Shaping a minibinder for universal stress protein YxiE

A methionine sits on a helix of universal stress protein YxiE, from Bacillota, with a second methionine and a histidine a little farther along. This protein is our target, and our starting point is a 90-residue minibinder.

Target sequence: MLCSKILVAYDGSDLSERSLEKAIEIAQMNAAIEMDILYTVDIPRTPYIVEDAFNSMQASMHQHGDDILAEAKAKLSSIENTFRFFKTEGQASQVILEHAEQHGCDLIVMGSRGLSGVKELLGSVSHHVVQYSSIPVFIVK

Starting binder: DKRKKKIKIIEKQLSSSFKSKLKLLFSSPNVLLFRAKDKKGKRVFVLVVLNDNGNPVKMQITSNFTKAVKKVFKVMASDYGEDFDIDFDD

All structures and binding effects here are computed, and would take experiments to confirm. Each round changes the parent sequence, meaning the best binder so far, and is judged against it. Residues belong to the binder unless identified as the target's.

What is the verdict on Arg43Gln, in the third strand, with Glu82Pro, in a loop? The starting binder has no reliable placement on the target, so there are no contacts to go on. The prediction is unfavorable: weaker binding. The variant cannot be placed either, which leaves the cause open.

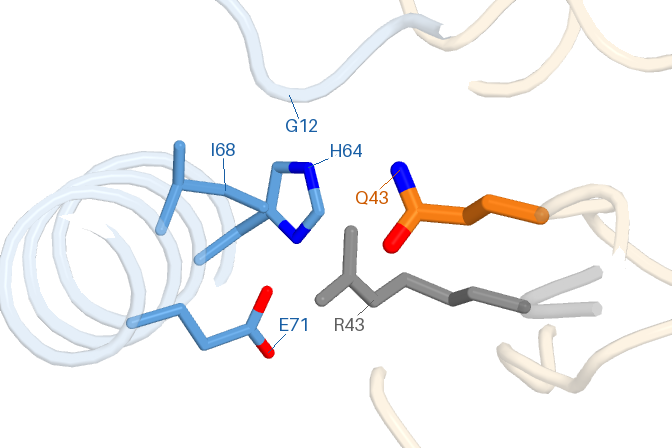
Arg43Gln, with the old side chain in gray, the new one in orange, and target Gly12, His64, Ile68 and Glu71 in blue. These views use one predicted model apiece and draw its polar contacts as dashes; some don't hold up in repeat predictions, and the text doesn't count them.

What follows from Val72Thr and Phe73Trp, neighbors in the second helix with no known contacts? Nothing: predicted binding stays about the same. Adding a hydroxyl and a larger ring leaves the binder's position unsettled.

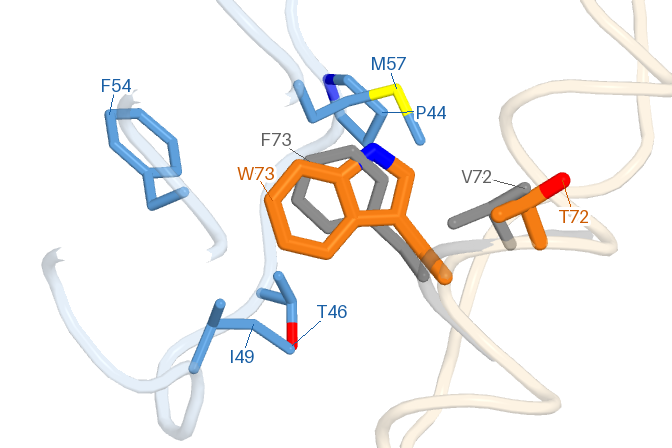
Val72Thr and Phe73Trp beside target Pro44, Ile49, Phe54 and Met57.

Is Phe26Val, at a first-strand position whose partners are also unknown, predicted to improve on the parent sequence? No, it is a step backward. With no trustworthy pose, we can only infer that the ring offers something the short, branched valine lacks.

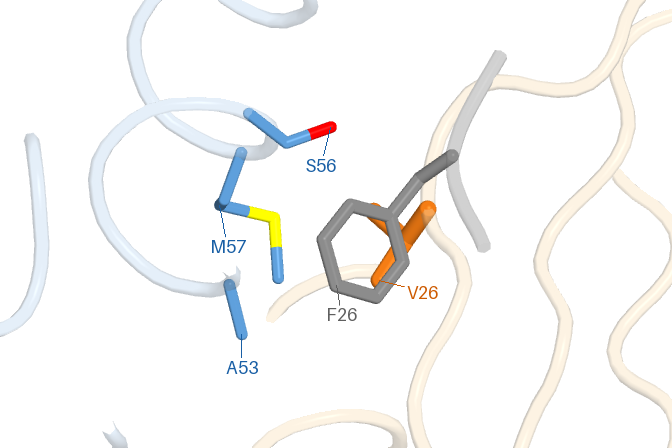
Phe26Val beside target Ala53, Ser56 and Met57.

Is binding worse or better with Val69Ala, in the second helix of this still unplaced binder? It is predicted to be far better, and the replacement is carried forward. A well-defined complex appears, with Ala69 resting against target Met61. Valine may have been too bulky to let the helix approach, and alanine also suits a helical backbone better.

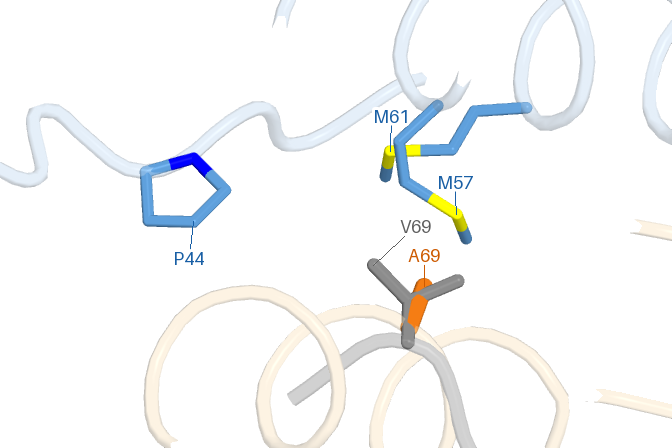
Val69Ala beside target Pro44, Met57 and Met61.

Phe26 now lies against target Ser56 and Met57, while Phe73 nestles among target Pro44, Ile49, Phe54, Met57 and Met61. What is the verdict on Phe26Ile with Phe73Lys? Unfavorable, with much weaker predicted binding. The pose becomes uncertain again. Burying a charged lysine among nonpolar groups is probably costly, though either replacement could be responsible.

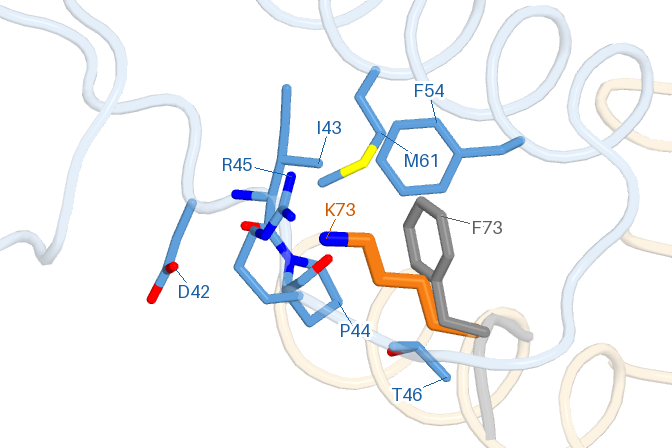
Phe73Lys, laid onto the parent's pose, near target Ile43, Pro44, Phe54 and Met61.

Leu33, in the second strand, grazes target Met57, and Phe45, in the third, leans on target His64. Which word describes the effect of Leu33Val with Phe45Met? Decline, and the computed drop is large. No dependable pose remains. A flexible methionine may be a poor substitute for a flat ring against histidine, but the valine's share is unknown.

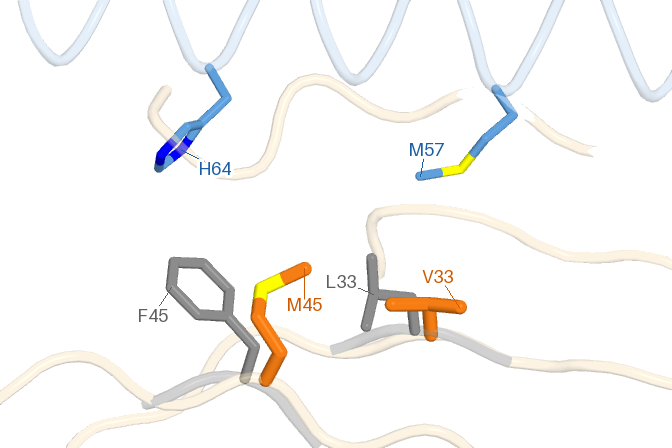
Leu33Val and Phe45Met, laid onto the parent's pose, near target Met57 and His64.

Does Phe45His with Met76Gln improve on the parent sequence, where Phe45 meets target His64 and Met76, in the second helix, meets target Ile49? No, predicted binding is far worse. The binder again loses its defined placement. Both replacements put polar groups where nonpolar side chains made contact, which plausibly makes burial less rewarding.

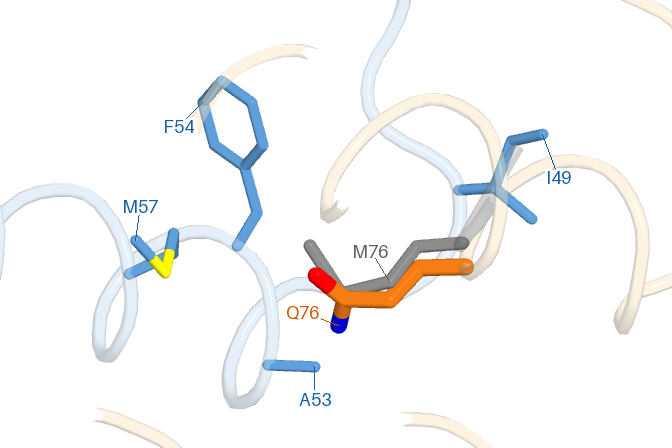
Met76Gln beside target Ile49, Ala53, Phe54 and Met57.

Leu25, in the first strand, hydrogen-bonds through its backbone to target Ser60, and Arg35, in the second, forms a salt bridge with target Asp67. Is binding worse or better with Leu25Met and Arg35Gln? Better, by prediction, and both join the parent sequence. Met25 keeps the backbone bond and also settles against target His64, which Gln35 only brushes. Lys23 takes over the bridge to target Asp67, and Phe73 reaches target Thr46. Meanwhile, Lys42 loses its bridge to target Asp14 and Lys70 stops packing against target Asp42. The added packing may help, but the gain cannot be assigned to one replacement.

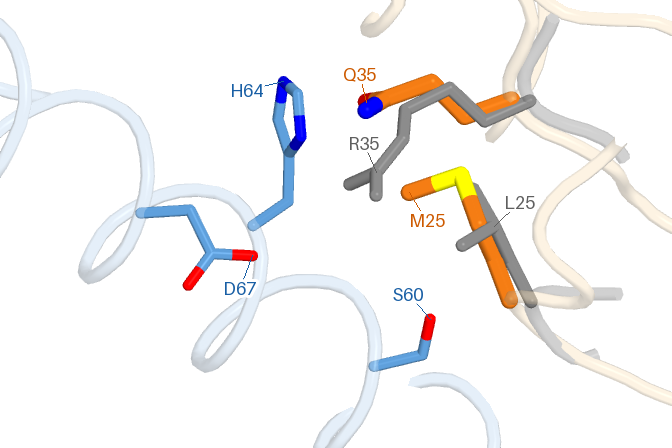
Leu25Met and Arg35Gln beside target Ser60, His64 and Asp67.

What is the verdict on Phe45Trp with Tyr80Asp, given that Phe45 touches target His64 and the loop residue Tyr80 touches target Tyr48? Unfavorable: modelled binding weakens. Trp45 still meets the histidine, but Asp80 finds no lasting partner, and the contacts just gained by Lys23, Met25 and Phe73 disappear. Losing the tyrosine ring may hurt, or the bulkier tryptophan may disturb its neighbors.

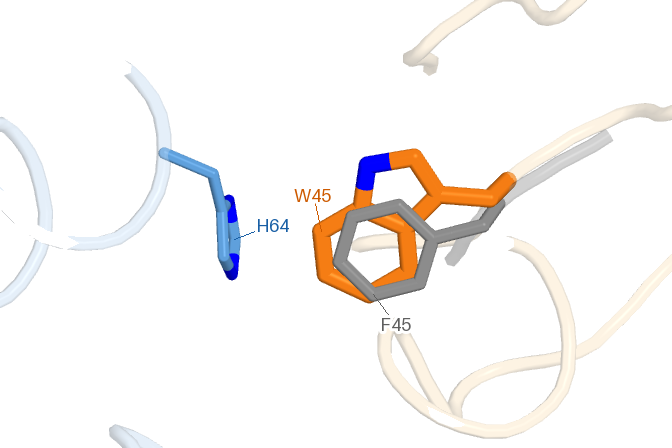
Phe45Trp beside target His64.

In the second helix, Phe65 covers target Met61 and His64, while Met76 now touches target Ile49, Ala53 and Met57. What do Phe65Tyr and Met76Leu do to predicted binding? Improvement, so both are kept. Tyr65 retains the same partners, and Leu76 holds target Ile49 and Ala53 while letting go of the methionine. Phe73 gains target Ile43, and Lys70 loses a salt bridge to target Asp42. The pair may seat the helix more snugly, although neither is tested alone.

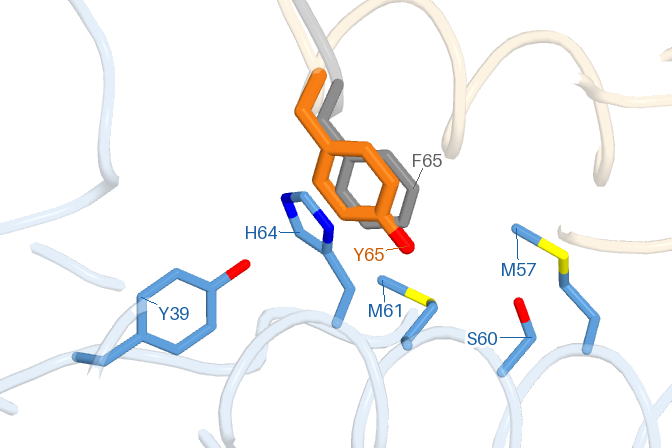
Phe65Tyr beside target Tyr39, Met61 and His64.

Neither Ser63, in a loop, nor Thr66, in the second helix, has a steady target partner. Is Ser63Arg with Thr66Gln expected to be an improvement? No, roughly equal, so the parent sequence stands. Arg63 stays unengaged, while Gln66 lies against target Asp42 and hydrogen-bonds to its backbone. Lys42 bridges to target Asp14, Tyr80 meets target Val50, and Glu82 meets target Tyr48. These additions may only repay the cost of shedding water and fixing flexible side chains.

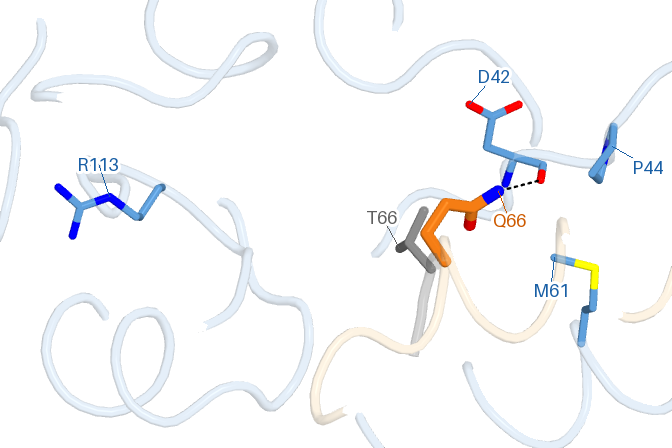
Thr66Gln beside target Asp42, Pro44, Met61 and Arg113.

Is binding worse or better with Arg3Gln, where the first-helix arginine makes no lasting contact with the target? Neither; the prediction is essentially unchanged, and the replacement is left behind. Gln3 also has no partner, probably because it lies away from the interface.

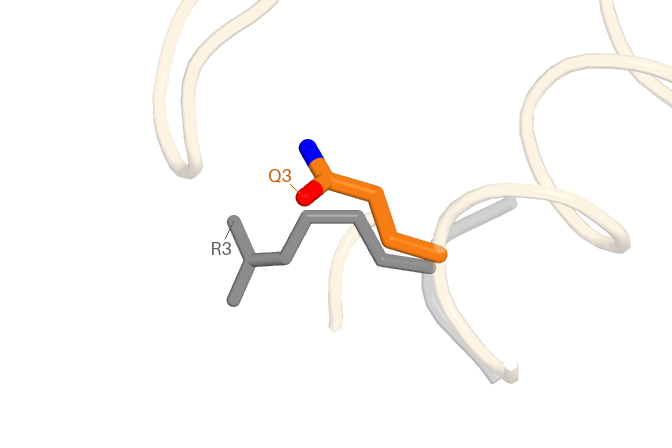
Arg3Gln, with no target residue close enough to draw.

Leu33 still skims target Met57, and Phe73 is surrounded by target Ile43, Pro44, Ile49, Phe54, Met57 and Met61. What is the verdict on Leu33Met with Phe73Met? Strongly unfavorable, with far weaker computed binding. Met33 lightly touches target Met57 and Ser60, and Glu82 picks up target Tyr48, but Met73 keeps only target Pro44, Phe54 and Met57. A slender chain seems unable to fill the ring's space, though Met33 may share the blame.

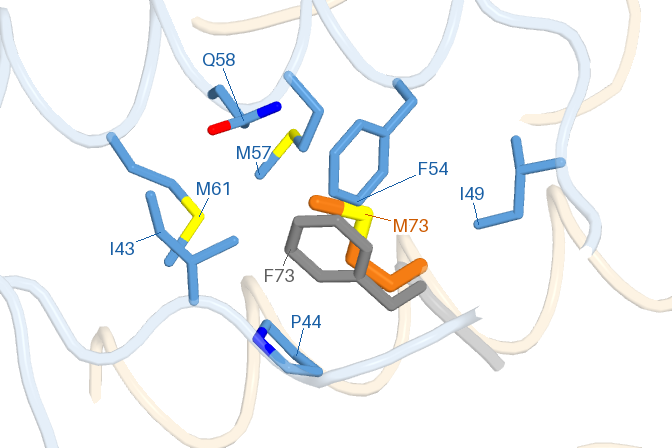
Phe73Met among target Ile43, Pro44, Ile49, Phe54, Met57 and Met61.

Phe26 rests on target Ser56 and Met57, while Arg43 hydrogen-bonds to the backbone of target Gly12 and forms a salt bridge with target Glu71. What verdict sums up Phe26Ile with Arg43Asp? Decline, predicted to be steep. The complex is no longer well defined. Aspartate could repel target Glu71, and removing the ring could do damage of its own.

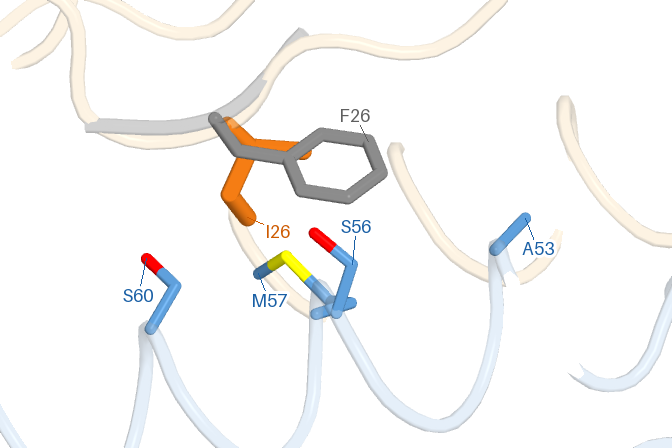
Phe26Ile, laid onto the parent's pose, near target Ala53, Ser56, Met57 and Ser60.

Met25 bonds to target Ser60 and touches target His64, whereas Val49, in the third strand, has no stable target contact. Is Met25Leu with Val49Lys a predicted improvement? No, the two designs are about level, and neither replacement is kept. Leu25 preserves the backbone bond but loses the histidine, and Lys49 remains unpartnered. Phe26 gains target Ser60 as Phe73 loses target Ile43. This suggests that the methionine's extra contact is dispensable.

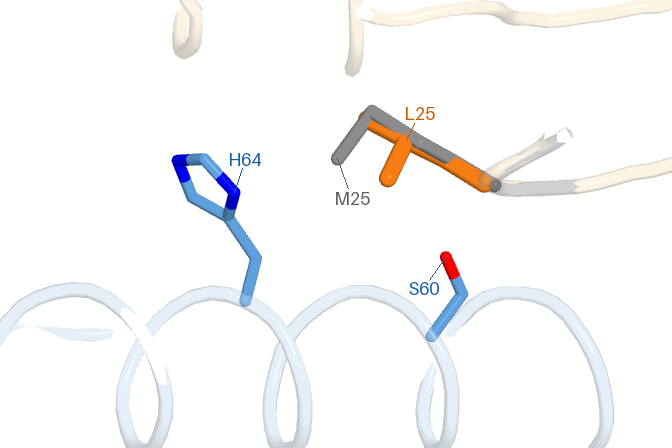
Met25Leu beside target Ser60 and His64.

Is binding worse or better with Phe26Leu, which exchanges the ring lying on target Ser56 and Met57 for another sizable nonpolar group? Far worse, according to the prediction. The binder cannot be placed reliably. Because this replacement comes alone, it points to a need for phenylalanine's broad, flat shape, which also fits the results with valine and isoleucine.

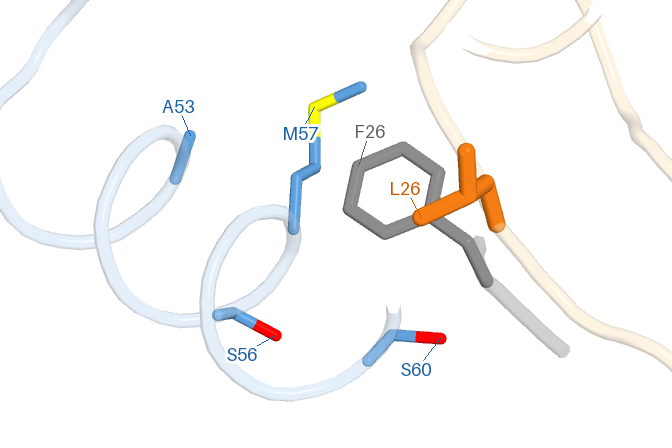
Phe26Leu, near target Ala53, Ser56, Met57 and Ser60.

The best design overall carries Leu25Met, Arg35Gln, Phe65Tyr, Val69Ala and Met76Leu. It has a confidently modelled interface and is predicted to bind far better than the start.

Final binder: DKRKKKIKIIEKQLSSSFKSKLKLMFSSPNVLLFQAKDKKGKRVFVLVVLNDNGNPVKMQITSNYTKAAKKVFKVLASDYGEDFDIDFDD

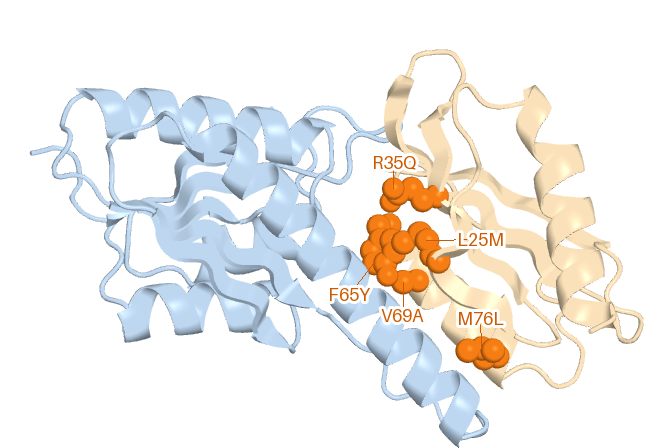
The final complex, with the target in pale blue, the binder in pale orange and the side chains that differ from the start as orange spheres.

For this target, the predictions favor a closely fitted nonpolar surface around its Met57, Met61 and Ile49. The binder's second helix supplies most of it: small Ala69, aromatic Phe73 and Tyr65, and aliphatic Val72, Leu76 and Ala77. The strands add the ring of Phe26 against target Ser56 and Met57, the ring of Phe45 against target His64, and a backbone bond to target Ser60 from position 25, where methionine or leucine serves. Positively charged Lys23 and Arg43 pair with target Asp67 and Glu71, respectively.

The predictions most directly discourage valine at position 69 and aliphatic substitutes for Phe26. Paired replacements also caution against exchanging Phe45, removing the rings at 73 or 80, making 76 polar, or reversing the charge at 43. They favor preserving the fit of the nonpolar core over simply adding contacts around it.